Antibody Fv designs against a YdhG-like protein

The starting design is an antibody Fv set against a YdhG-like domain-containing protein from Mycoplasmatota. All structures and binding effects described here come from computation, and none has been measured in a laboratory.

Target sequence: MNDVDLFLTELTPEAAARLSAILAHMRANHPELRDGLYYGMPAWRIGKYDFIAFSFHAAHYTLHTLDFDFLETIRARHPKAKFGKGSYRIKYQDEPASAELPMILDDLVRRMPLR

Starting design, numbered sequentially along each chain: VH: EVQLVESGGGLIQPGGSLRLSCVVSGFDLEFDQLSWIRQAPGKGLEWVSVIDHSGKTYYADSVKGRFTISRDSSQNTLYLQMNSLRAEDTAVYYCARNDPLGGAWGQGTLVTVSS VL: DIQMTQSPSPLSASVGDRVTITCQASQDINDYLNWYQQKPGKAPKLLIHDADVLAAGVPSRFSGSGSGTDFTFTISSLQPEDIATYYCQQFYSLRLTFGGGTKVEIK

Folding the sequences together gives this model.
């Protein structure tokens, strides 16, 4: 059981369901990437300069990345969603946004070697 | 750019109390590690305490039970409550922020504990 | 606690010399390591983060390398303004421990 698997056991059922789905997708589709903790968050580090990470909150979970340009493309498709400079908040109740997440993750991984 | 400004240092007698403040401004990735680090005259850097974005805290053994770190995110302020001060607590106290973009340090505030 | 052992301390070198400072962690810390420069009377300044990433505005003569337990900080050509004490720090654990420091002097 790795550090992220232990992190998963401490989450609420709703947050755990979202992290479990993210882990299943990343492990199946991007097996060359190791999941681990980075600044206390489940994360995938790609090279030395980029990462994908998630934090979990009461009503939402948050995607964190340094690919700021990519986040702007998501903002264009989700004008009502809340964004920080390097973050995208997904409400647990927003099923379409959660369903889009596998595609977002694949796009982020594809972009990172080119950066 | 992240900036940190400490205040609250001064001269205090052994057994006394002081509260240090650190105002943090500039860009925020919505996660970080905020810490207090001290340096006694002519000595190296010693971490004192840390608080991360999730509120987890740790303390150096030399201060545990006497010092309390806290943050007020509505005021972007980090605090260090120092109780039962001893002569060996005499140092310049820095606040610092670490994040994946590097982070920053304040200029420090001097605490002198002397009869 | 993760112990950070830094060497040498102190170090004397001539302007133009290649300077190498090492830092060893008591356990695997991945690349979760920072290097700081501190000049007398000043706050520490971040030079390298995540073992080998140069901080913004830092001259390219500074570099870092390593992962796991063994880390190296290099000044490719020592300049007079590089007189300082250099520290490593791990951030793998929340108990953010430092190396003992290396005072670099011009001989």
């Amino acid at each position: 059981m790795n550090d992220v698997d232990l992190f998963l056991t401490e989450l609420t059922p709703e947050a755990a369901a979202r992290l479990s789905a993210i882990l299943a997708h990343m492990r199946a589709n991007h097996p060359e990437l190791r999941d681990g903790l980075y600044y206390g968050m489940p994360a995938w580090r790609i090279g030395k300069y980029d990462f994908i990470a998630f934090s979990f909150h009461a009503a939402h979970y948050t995607l964190h990345t340094l690919d700021f340009d990519f986040l702007e493309t998501i903002r264009a498709r989700h004008p009502k969603a809340k964004f920080g400079k390097g973050s995208y908040r997904i409400k647990y109740q927003d099923e379409p946004a959660s369903a889009e997440l596998p595609m977002i993750l694949d796009d982020l991984v594809r972009r990172m070697p080119l950066r | 750019e992240v900036q940190l400004v400490e205040s609250g240092g001064g001269l205090i007698q052994p057994g006394g109390s002081l509260r240090l403040s650190c105002v943090v401004s500039g860009f925020d990735l919505e996660f970080d590690q905020l810490s207090w680090i001290r340096q006694a005259p002519g000595k190296g850097l010693e971490w004192v305490s840390v608080i991360d974005h999730s509120g987890k805290t740790y303390y150096a053994d030399s201060v545990k039970g006497r010092f309390t770190i806290s943050r007020d995110s509505s005021q972007n302020t980090l605090y260090l409550q120092m109780n039962s001060l001893r002569a060996e607590d005499t140092a310049v106290y820095y606040c610092a922020r670490n994040d994946p973009l590097g982070g920053a340090w304040g200029q420090g505030t001097l605490v002198t504990v002397s009869s | 606690d993760i112990q950070m052992t830094q060497s040498p301390s102190p170090l004397s070198a001539s302007v133009g010399d290649r300077v190498t400072i090492t830092c060893q962690a008591s356990q695997d810390i991945n690349d979760y390591l920072n290097w700081y420069q501190q000049k007398p009377g000043k706050a520490p300044k971040l030079l390298i983060h995540d073992a080998d990433v140069l901080a913004a505005g830092v001259p390219s003569r500074f570099s870092g390398s390593g992962s796991g337990t063994d880390f190296t900080f290099t000044i490719s050509s020592l300049q007079p303004e590089d007189i300082a004490t250099y520290y490593c720090q791990q951030f793998y654990s929340l108990r953010l421990t430092f190396g003992g420091g290396t005072k670099v002097e011009i001989k």

The Fv gathers around target Tyr39, which meets heavy-chain Phe31, Gln33 and Pro100 and light-chain Phe91. Heavy-chain Leu101 rests on target Leu66, while light-chain Asp31, Asp50 and Asp52 face target Arg45 and Lys48. Each mutant is compared with the template, the best design up to that point.

1. Heavy-chain Phe27Thr/Glu30Leu replaces a phenylalanine with no steady contact and a glutamate hydrogen-bonded to target Ser87. The mutant is expected to be a weaker binder. Thr27 grazes target Lys85, and Leu30 makes a backbone hydrogen bond to His64. Losing the polar side chain or altering the loop's support could be responsible.

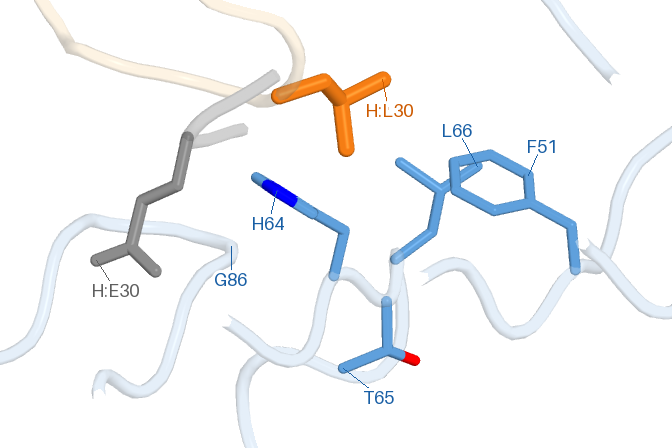
Heavy-chain Glu30Leu near target Phe51, His64 and Leu66, with the old binder overlaid on the new pose (old side chain gray, new orange, target residues blue). Each close-up shows one of several predicted models, with close polar atoms joined by dashes; only those that persist from model to model count as bonds in the text.

2. Heavy-chain Leu101Val shortens the CDR-H3 residue lying on target Leu66. This is predicted to impair binding. Valine still reaches Leu66, but heavy-chain Phe31 loses target His64. Leucine's extra reach may fill this hydrophobic spot better.

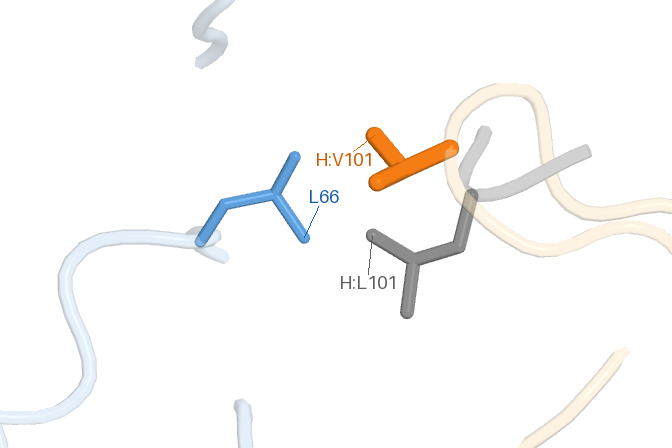
Heavy-chain Leu101Val beside target Leu66.

3. Light-chain Phe91Leu removes the CDR-L3 ring that packs against target Tyr39. A much weaker binder is expected. The complex cannot be placed with confidence, so new contacts are unknown; leucine may be a poor substitute for a flat aromatic face.

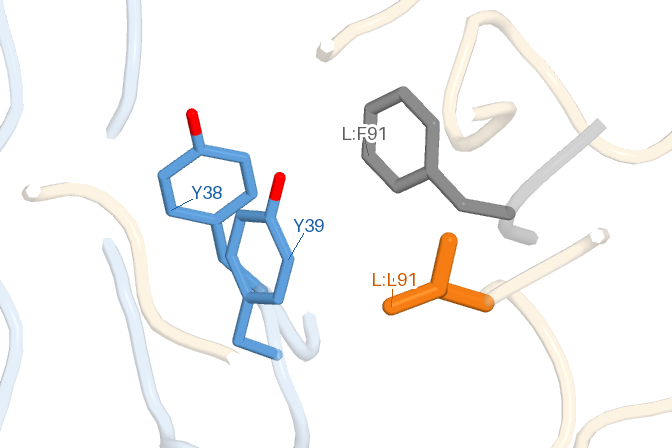
Light-chain Phe91Leu with target Tyr38 and Tyr39.

4. Light-chain Phe91Tyr adds a hydroxyl to the same ring against target Tyr39. It is predicted to impair binding severely, and again no reliable pose emerges. Aromatic character alone appears insufficient.

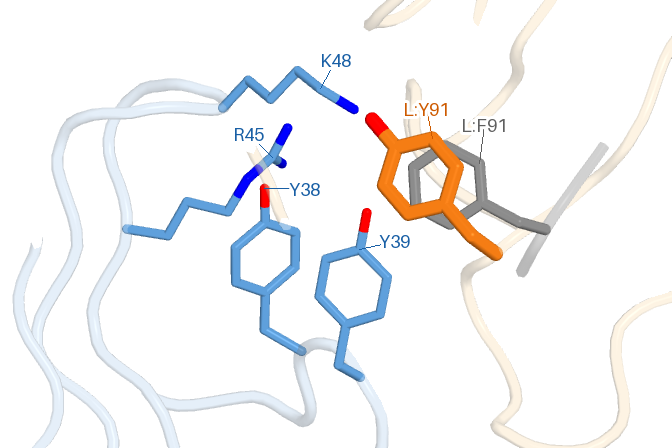
Light-chain Phe91Tyr with target Tyr38, Tyr39, Arg45 and Lys48.

5. Heavy-chain Asp32Tyr/Gln33Leu changes an aspartate without a steady partner and a glutamine resting on target Tyr39. The mutant is expected to be a stronger binder and becomes the template. Tyr32 and Leu33 only brush target Lys85 and Tyr39, respectively. However, heavy-chain Glu30 gains a salt bridge to Lys82, and Phe31 leaves His64 and picks up Lys82 and Phe83. The pair probably reseats CDR-H1, though neither replacement can be credited alone.

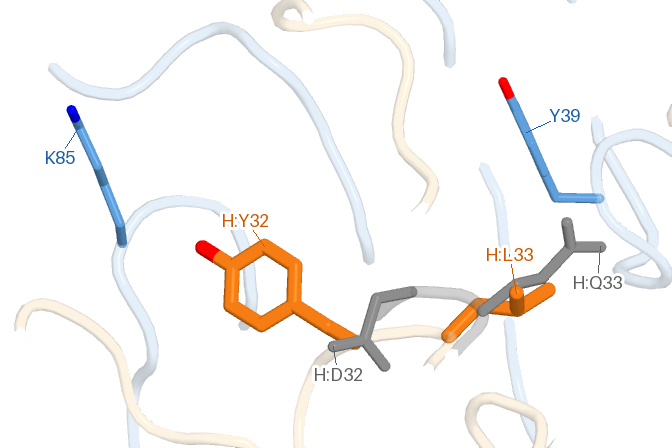
Heavy-chain Asp32Tyr/Gln33Leu near target Tyr39 and Lys85, with the old binder overlaid on the new pose.

6. Light-chain Phe91Arg puts a charge in place of the ring, which now touches target Tyr38 as well as Tyr39. The prediction is a far weaker binder. Arginine packs against and hydrogen-bonds to Tyr39 but misses Tyr38, and salt bridges to target Lys82 and Arg45 are lost. The site seems to prefer an entirely nonpolar ring.

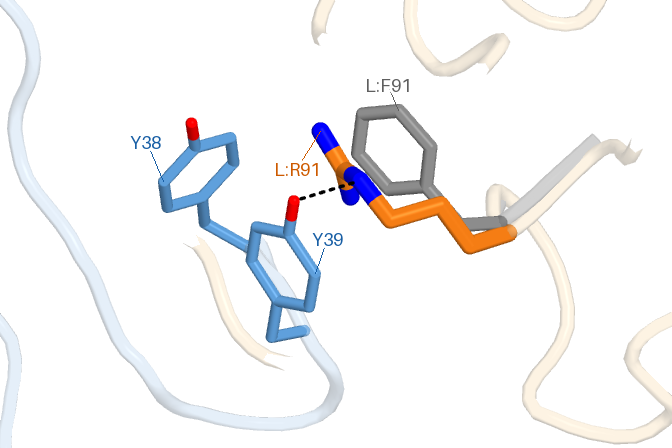
Light-chain Phe91Arg with target Tyr38 and Tyr39.

7. Heavy-chain Asn98Ile/light-chain Tyr32Asp replaces an asparagine grazing target Tyr39 and a tyrosine that covers Leu37 and Tyr38 and hydrogen-bonds to the Leu37 backbone. Together they are predicted to impair binding. Ile98 packs on Tyr39, and Asp32 pairs with target Arg45 while light-chain Asp31 loses it. Aromatic packing may have been surrendered merely to relocate a salt bridge, although Ile98 could also contribute.

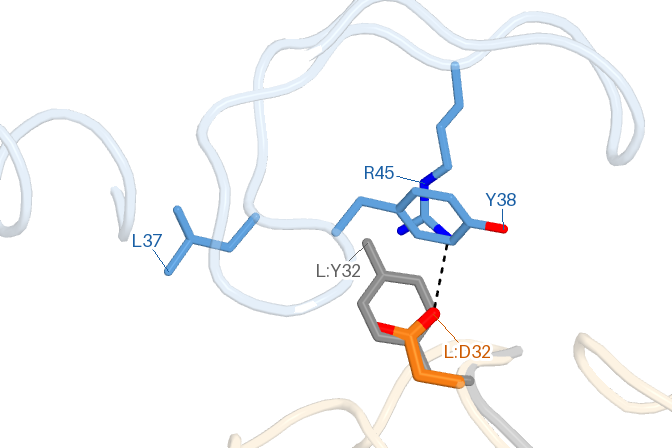
Light-chain Tyr32Asp with target Leu37, Tyr38 and Arg45.

8. Light-chain Asp31Trp/Val53Trp replaces an aspartate bridging target Arg45 and Lys48 and a valine against Lys48 and Tyr49. This mutant is expected to be a much weaker binder. Trp31 hardly reaches Arg45, Trp53 lies on Arg45, Gly47 and Lys48, and the pose shifts. Lost charge pairing and added bulk are both plausible causes.

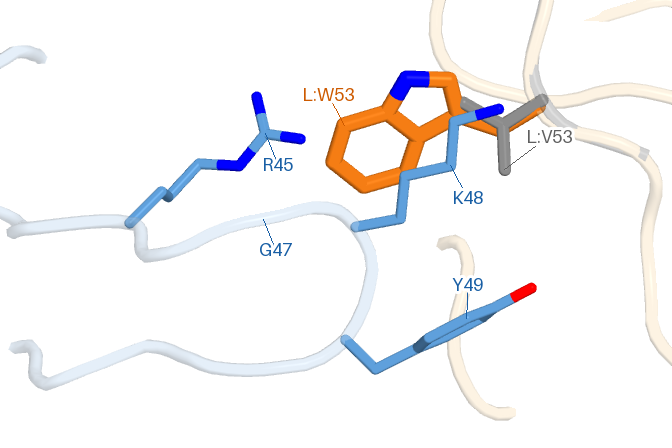
Light-chain Val53Trp near target Arg45, Gly47, Lys48 and Tyr49, with the old binder overlaid on the new pose.

9. Light-chain Phe91Tyr returns on the current template, where the phenylalanine meets target Tyr38 and Tyr39. It is again predicted to impair binding greatly. Tyrosine keeps both contacts, but heavy-chain Glu30 loses target Lys82. The local contacts do not explain the penalty; the hydroxyl may be hard to accommodate.

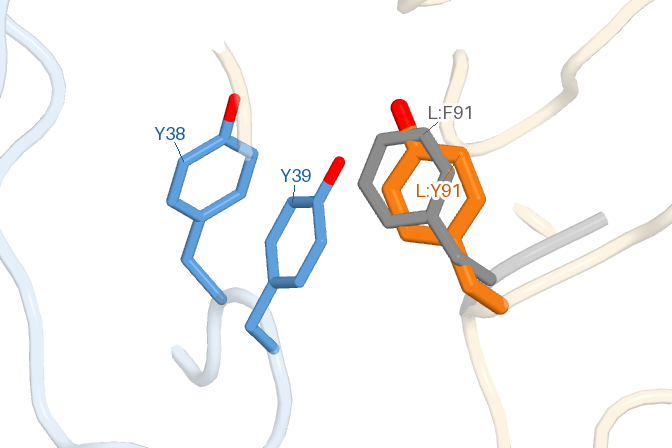
Light-chain Phe91Tyr beside target Tyr38 and Tyr39.

10. Heavy-chain Tyr32Asp/light-chain Asp31Glu reverts the tyrosine brushing target Lys85 and lengthens the aspartate paired with Arg45 and Lys48. A far weaker binder is expected. Asp32 has no steady partner, and Glu31 touches Lys48 without either salt bridge. Heavy-chain Glu30 and Phe31 also release Lys82, and Phe31 leaves Phe83. This suggests that Tyr32 helps seat CDR-H1, but the two effects cannot be separated.

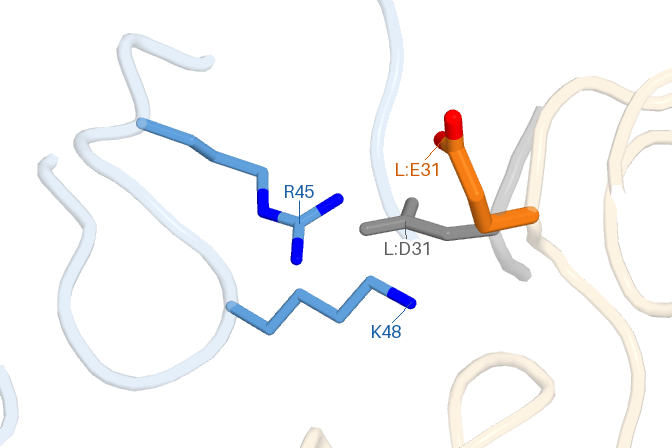
Light-chain Asp31Glu with target Arg45 and Lys48.

11. Heavy-chain Pro100Phe enlarges the residue nestled against target Tyr38, Tyr39 and Phe51. Predicted binding is essentially unchanged, so the template stays. The ring gives up Tyr38 and adds Met41, His64 and Leu66. Broader packing perhaps only offsets the loss of Tyr38 and of proline's rigidity.

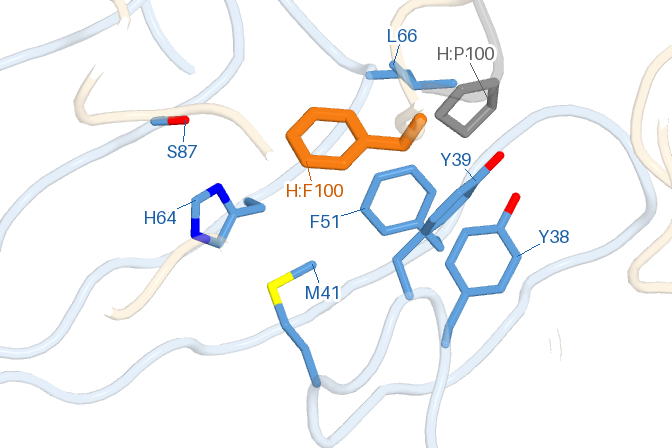
Heavy-chain Pro100Phe among target Tyr38, Tyr39, Met41, Phe51, His64 and Leu66.

12. Light-chain Tyr92Lys replaces a tyrosine hydrogen-bonded to target Asp3. It is predicted to improve binding, and the mutant becomes the template. Lysine makes only glancing contact with Asp3, so the contacts leave the gain unexplained. Longer-range attraction to the acid is one possibility.

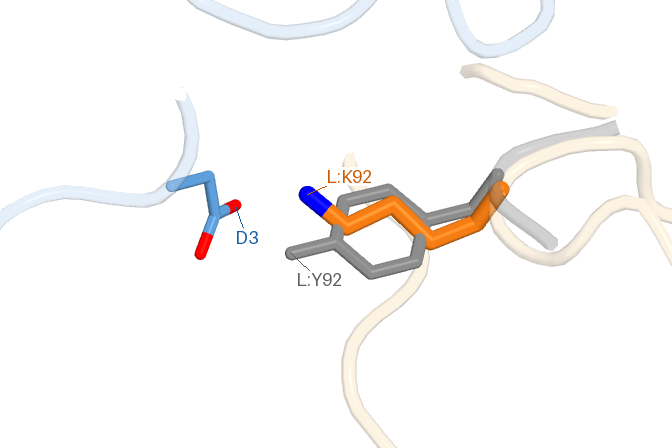
Light-chain Tyr92Lys near target Asp3.

13. Heavy-chain Leu33Asn/Ser54Arg changes the leucine grazing target Tyr39 and a serine hydrogen-bonded to the Phe56 backbone. The result is expected to be a much weaker binder. Asn33 bonds to the Tyr39 backbone, while Arg54 reaches target Phe7, Glu10 and Leu11. Heavy-chain Glu30 loses its bridges to Lys82 and Arg89, so the new contacts may come at the cost of CDR-H1's position.

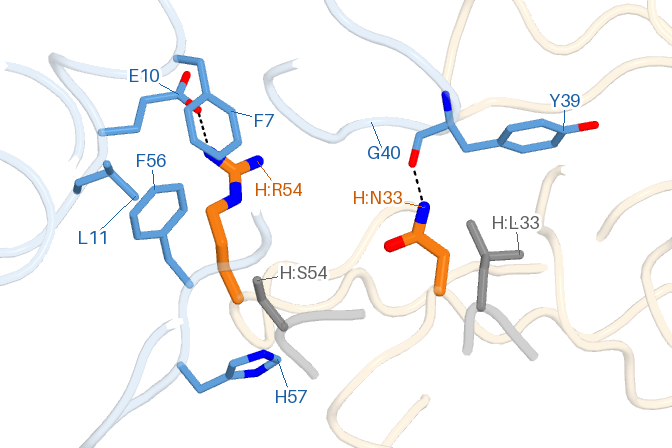
Heavy-chain Leu33Asn/Ser54Arg with target Phe7, Glu10, Leu11, Tyr39 and Phe56.

14. Light-chain Asp50Glu extends an acid that engages target Tyr38, Arg45 and, through a backbone hydrogen bond, Lys48. The replacement is predicted to impair binding. Glutamate retains all these interactions, but light-chain Val53 slips off target Tyr49. The shorter acid probably allows a closer fit.

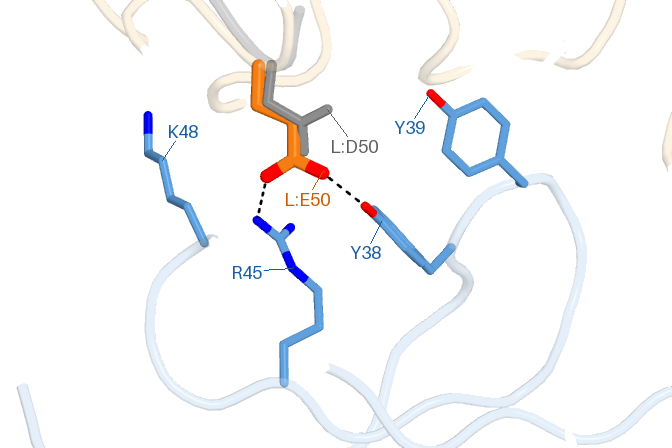
Light-chain Asp50Glu with target Tyr38, Arg45 and Lys48.

15. Heavy-chain Gly103Ile adds a side chain at a CDR-H3 position with no steady target contact. The mutant is expected to be a stronger binder and becomes the template. Isoleucine only skims target Tyr39, but heavy-chain Leu101 gains Phe51 and Gly86, and Phe31 gains Arg89. It may work by bracing the loop so that Leu101 packs more fully.

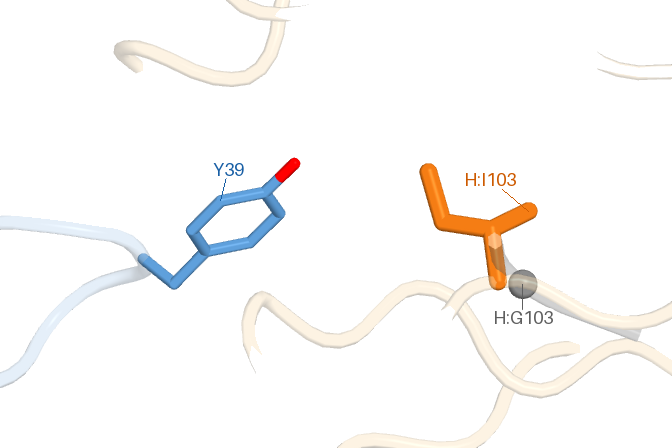
Heavy-chain Gly103Ile near target Tyr39.

16. Heavy-chain Glu30Gln/Pro100Leu neutralizes the partner of target Lys82 and Arg89 and replaces the proline against Tyr38, Tyr39 and Phe51. The pair is predicted to impair binding sharply. Leu100 keeps those contacts and adds Met41 and His64, but Gln30 forms no salt bridge, and heavy-chain Asp28 and Phe31 lose Lys82. Since position 100 tolerated phenylalanine, the missing charge is the likelier cause, though it is not tested alone.

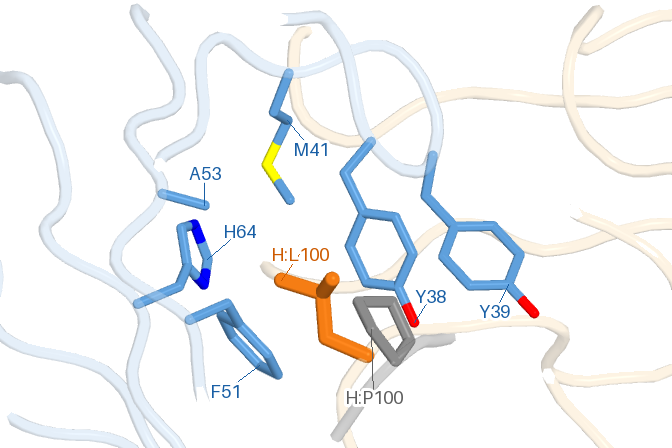
Heavy-chain Pro100Leu among target Tyr38, Tyr39, Met41, Phe51 and His64.

17. Heavy-chain Asn98Tyr enlarges the asparagine at the edge of target Tyr39. A far weaker binder is expected. The new ring packs on Tyr39, but light-chain Asn34 loses its hydrogen bond to that residue, and heavy-chain Leu101 leaves Phe51 and Gly86. Extra bulk here probably crowds an already well-fitted site.

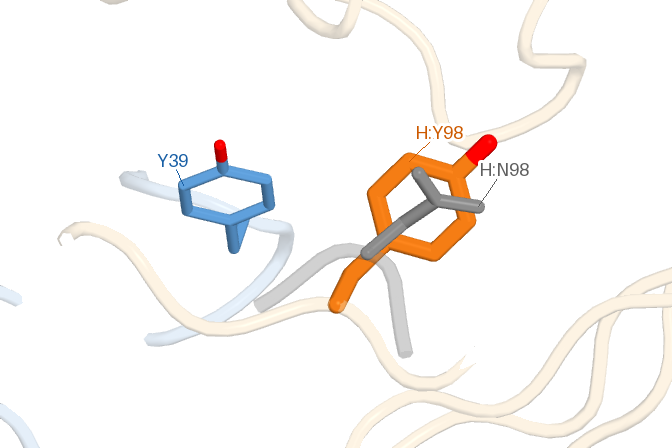
Heavy-chain Asn98Tyr beside target Tyr39.

The best design overall is mutant 15, carrying heavy-chain Asp32Tyr/Gln33Leu/Gly103Ile and light-chain Tyr92Lys. It is expected to be a much stronger binder than the start, and its interface is modelled with confidence.

Final design: VH: EVQLVESGGGLIQPGGSLRLSCVVSGFDLEFYLLSWIRQAPGKGLEWVSVIDHSGKTYYADSVKGRFTISRDSSQNTLYLQMNSLRAEDTAVYYCARNDPLGIAWGQGTLVTVSS VL: DIQMTQSPSPLSASVGDRVTITCQASQDINDYLNWYQQKPGKAPKLLIHDADVLAAGVPSRFSGSGSGTDFTFTISSLQPEDIATYYCQQFKSLRLTFGGGTKVEIK

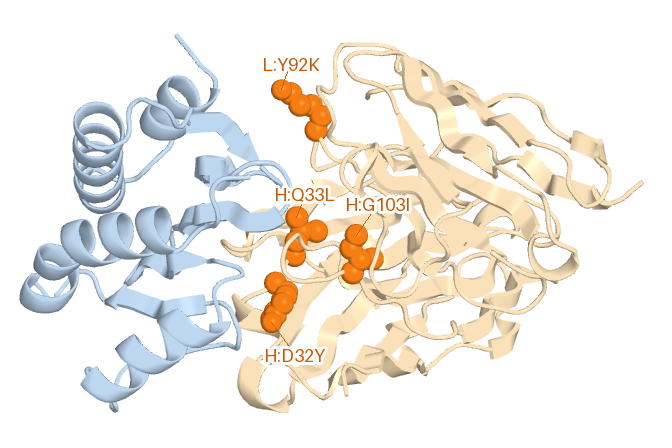
The whole final complex, with the target pale blue, the binder pale orange and side chains that differ from the start as orange spheres.

The predictions favor close nonpolar packing around target Tyr38, Tyr39 and Phe51, with acids facing the basic patches on either side. The center takes phenylalanine at light-chain 91 and leucine at heavy-chain 101, alongside light-chain Tyr32 and heavy-chain Pro100, for which phenylalanine does about as well. Target Arg45 and Lys48 are met by aspartates at light-chain 31, 50 and 52. Target Lys82 and Arg89 are met by heavy-chain Asp28, Glu30 and Phe31, while Ser54 bonds to the target's Phe56 backbone.

The favored replacements themselves touch the target only lightly: larger hydrophobic or aromatic residues at heavy-chain 32, 33 and 103, which seem to position their neighbors, and lysine at light-chain 92. The predictions argue against replacing light-chain Phe91, enlarging heavy-chain Asn98, lengthening or removing the interface acids, and adding contacts that displace existing salt bridges.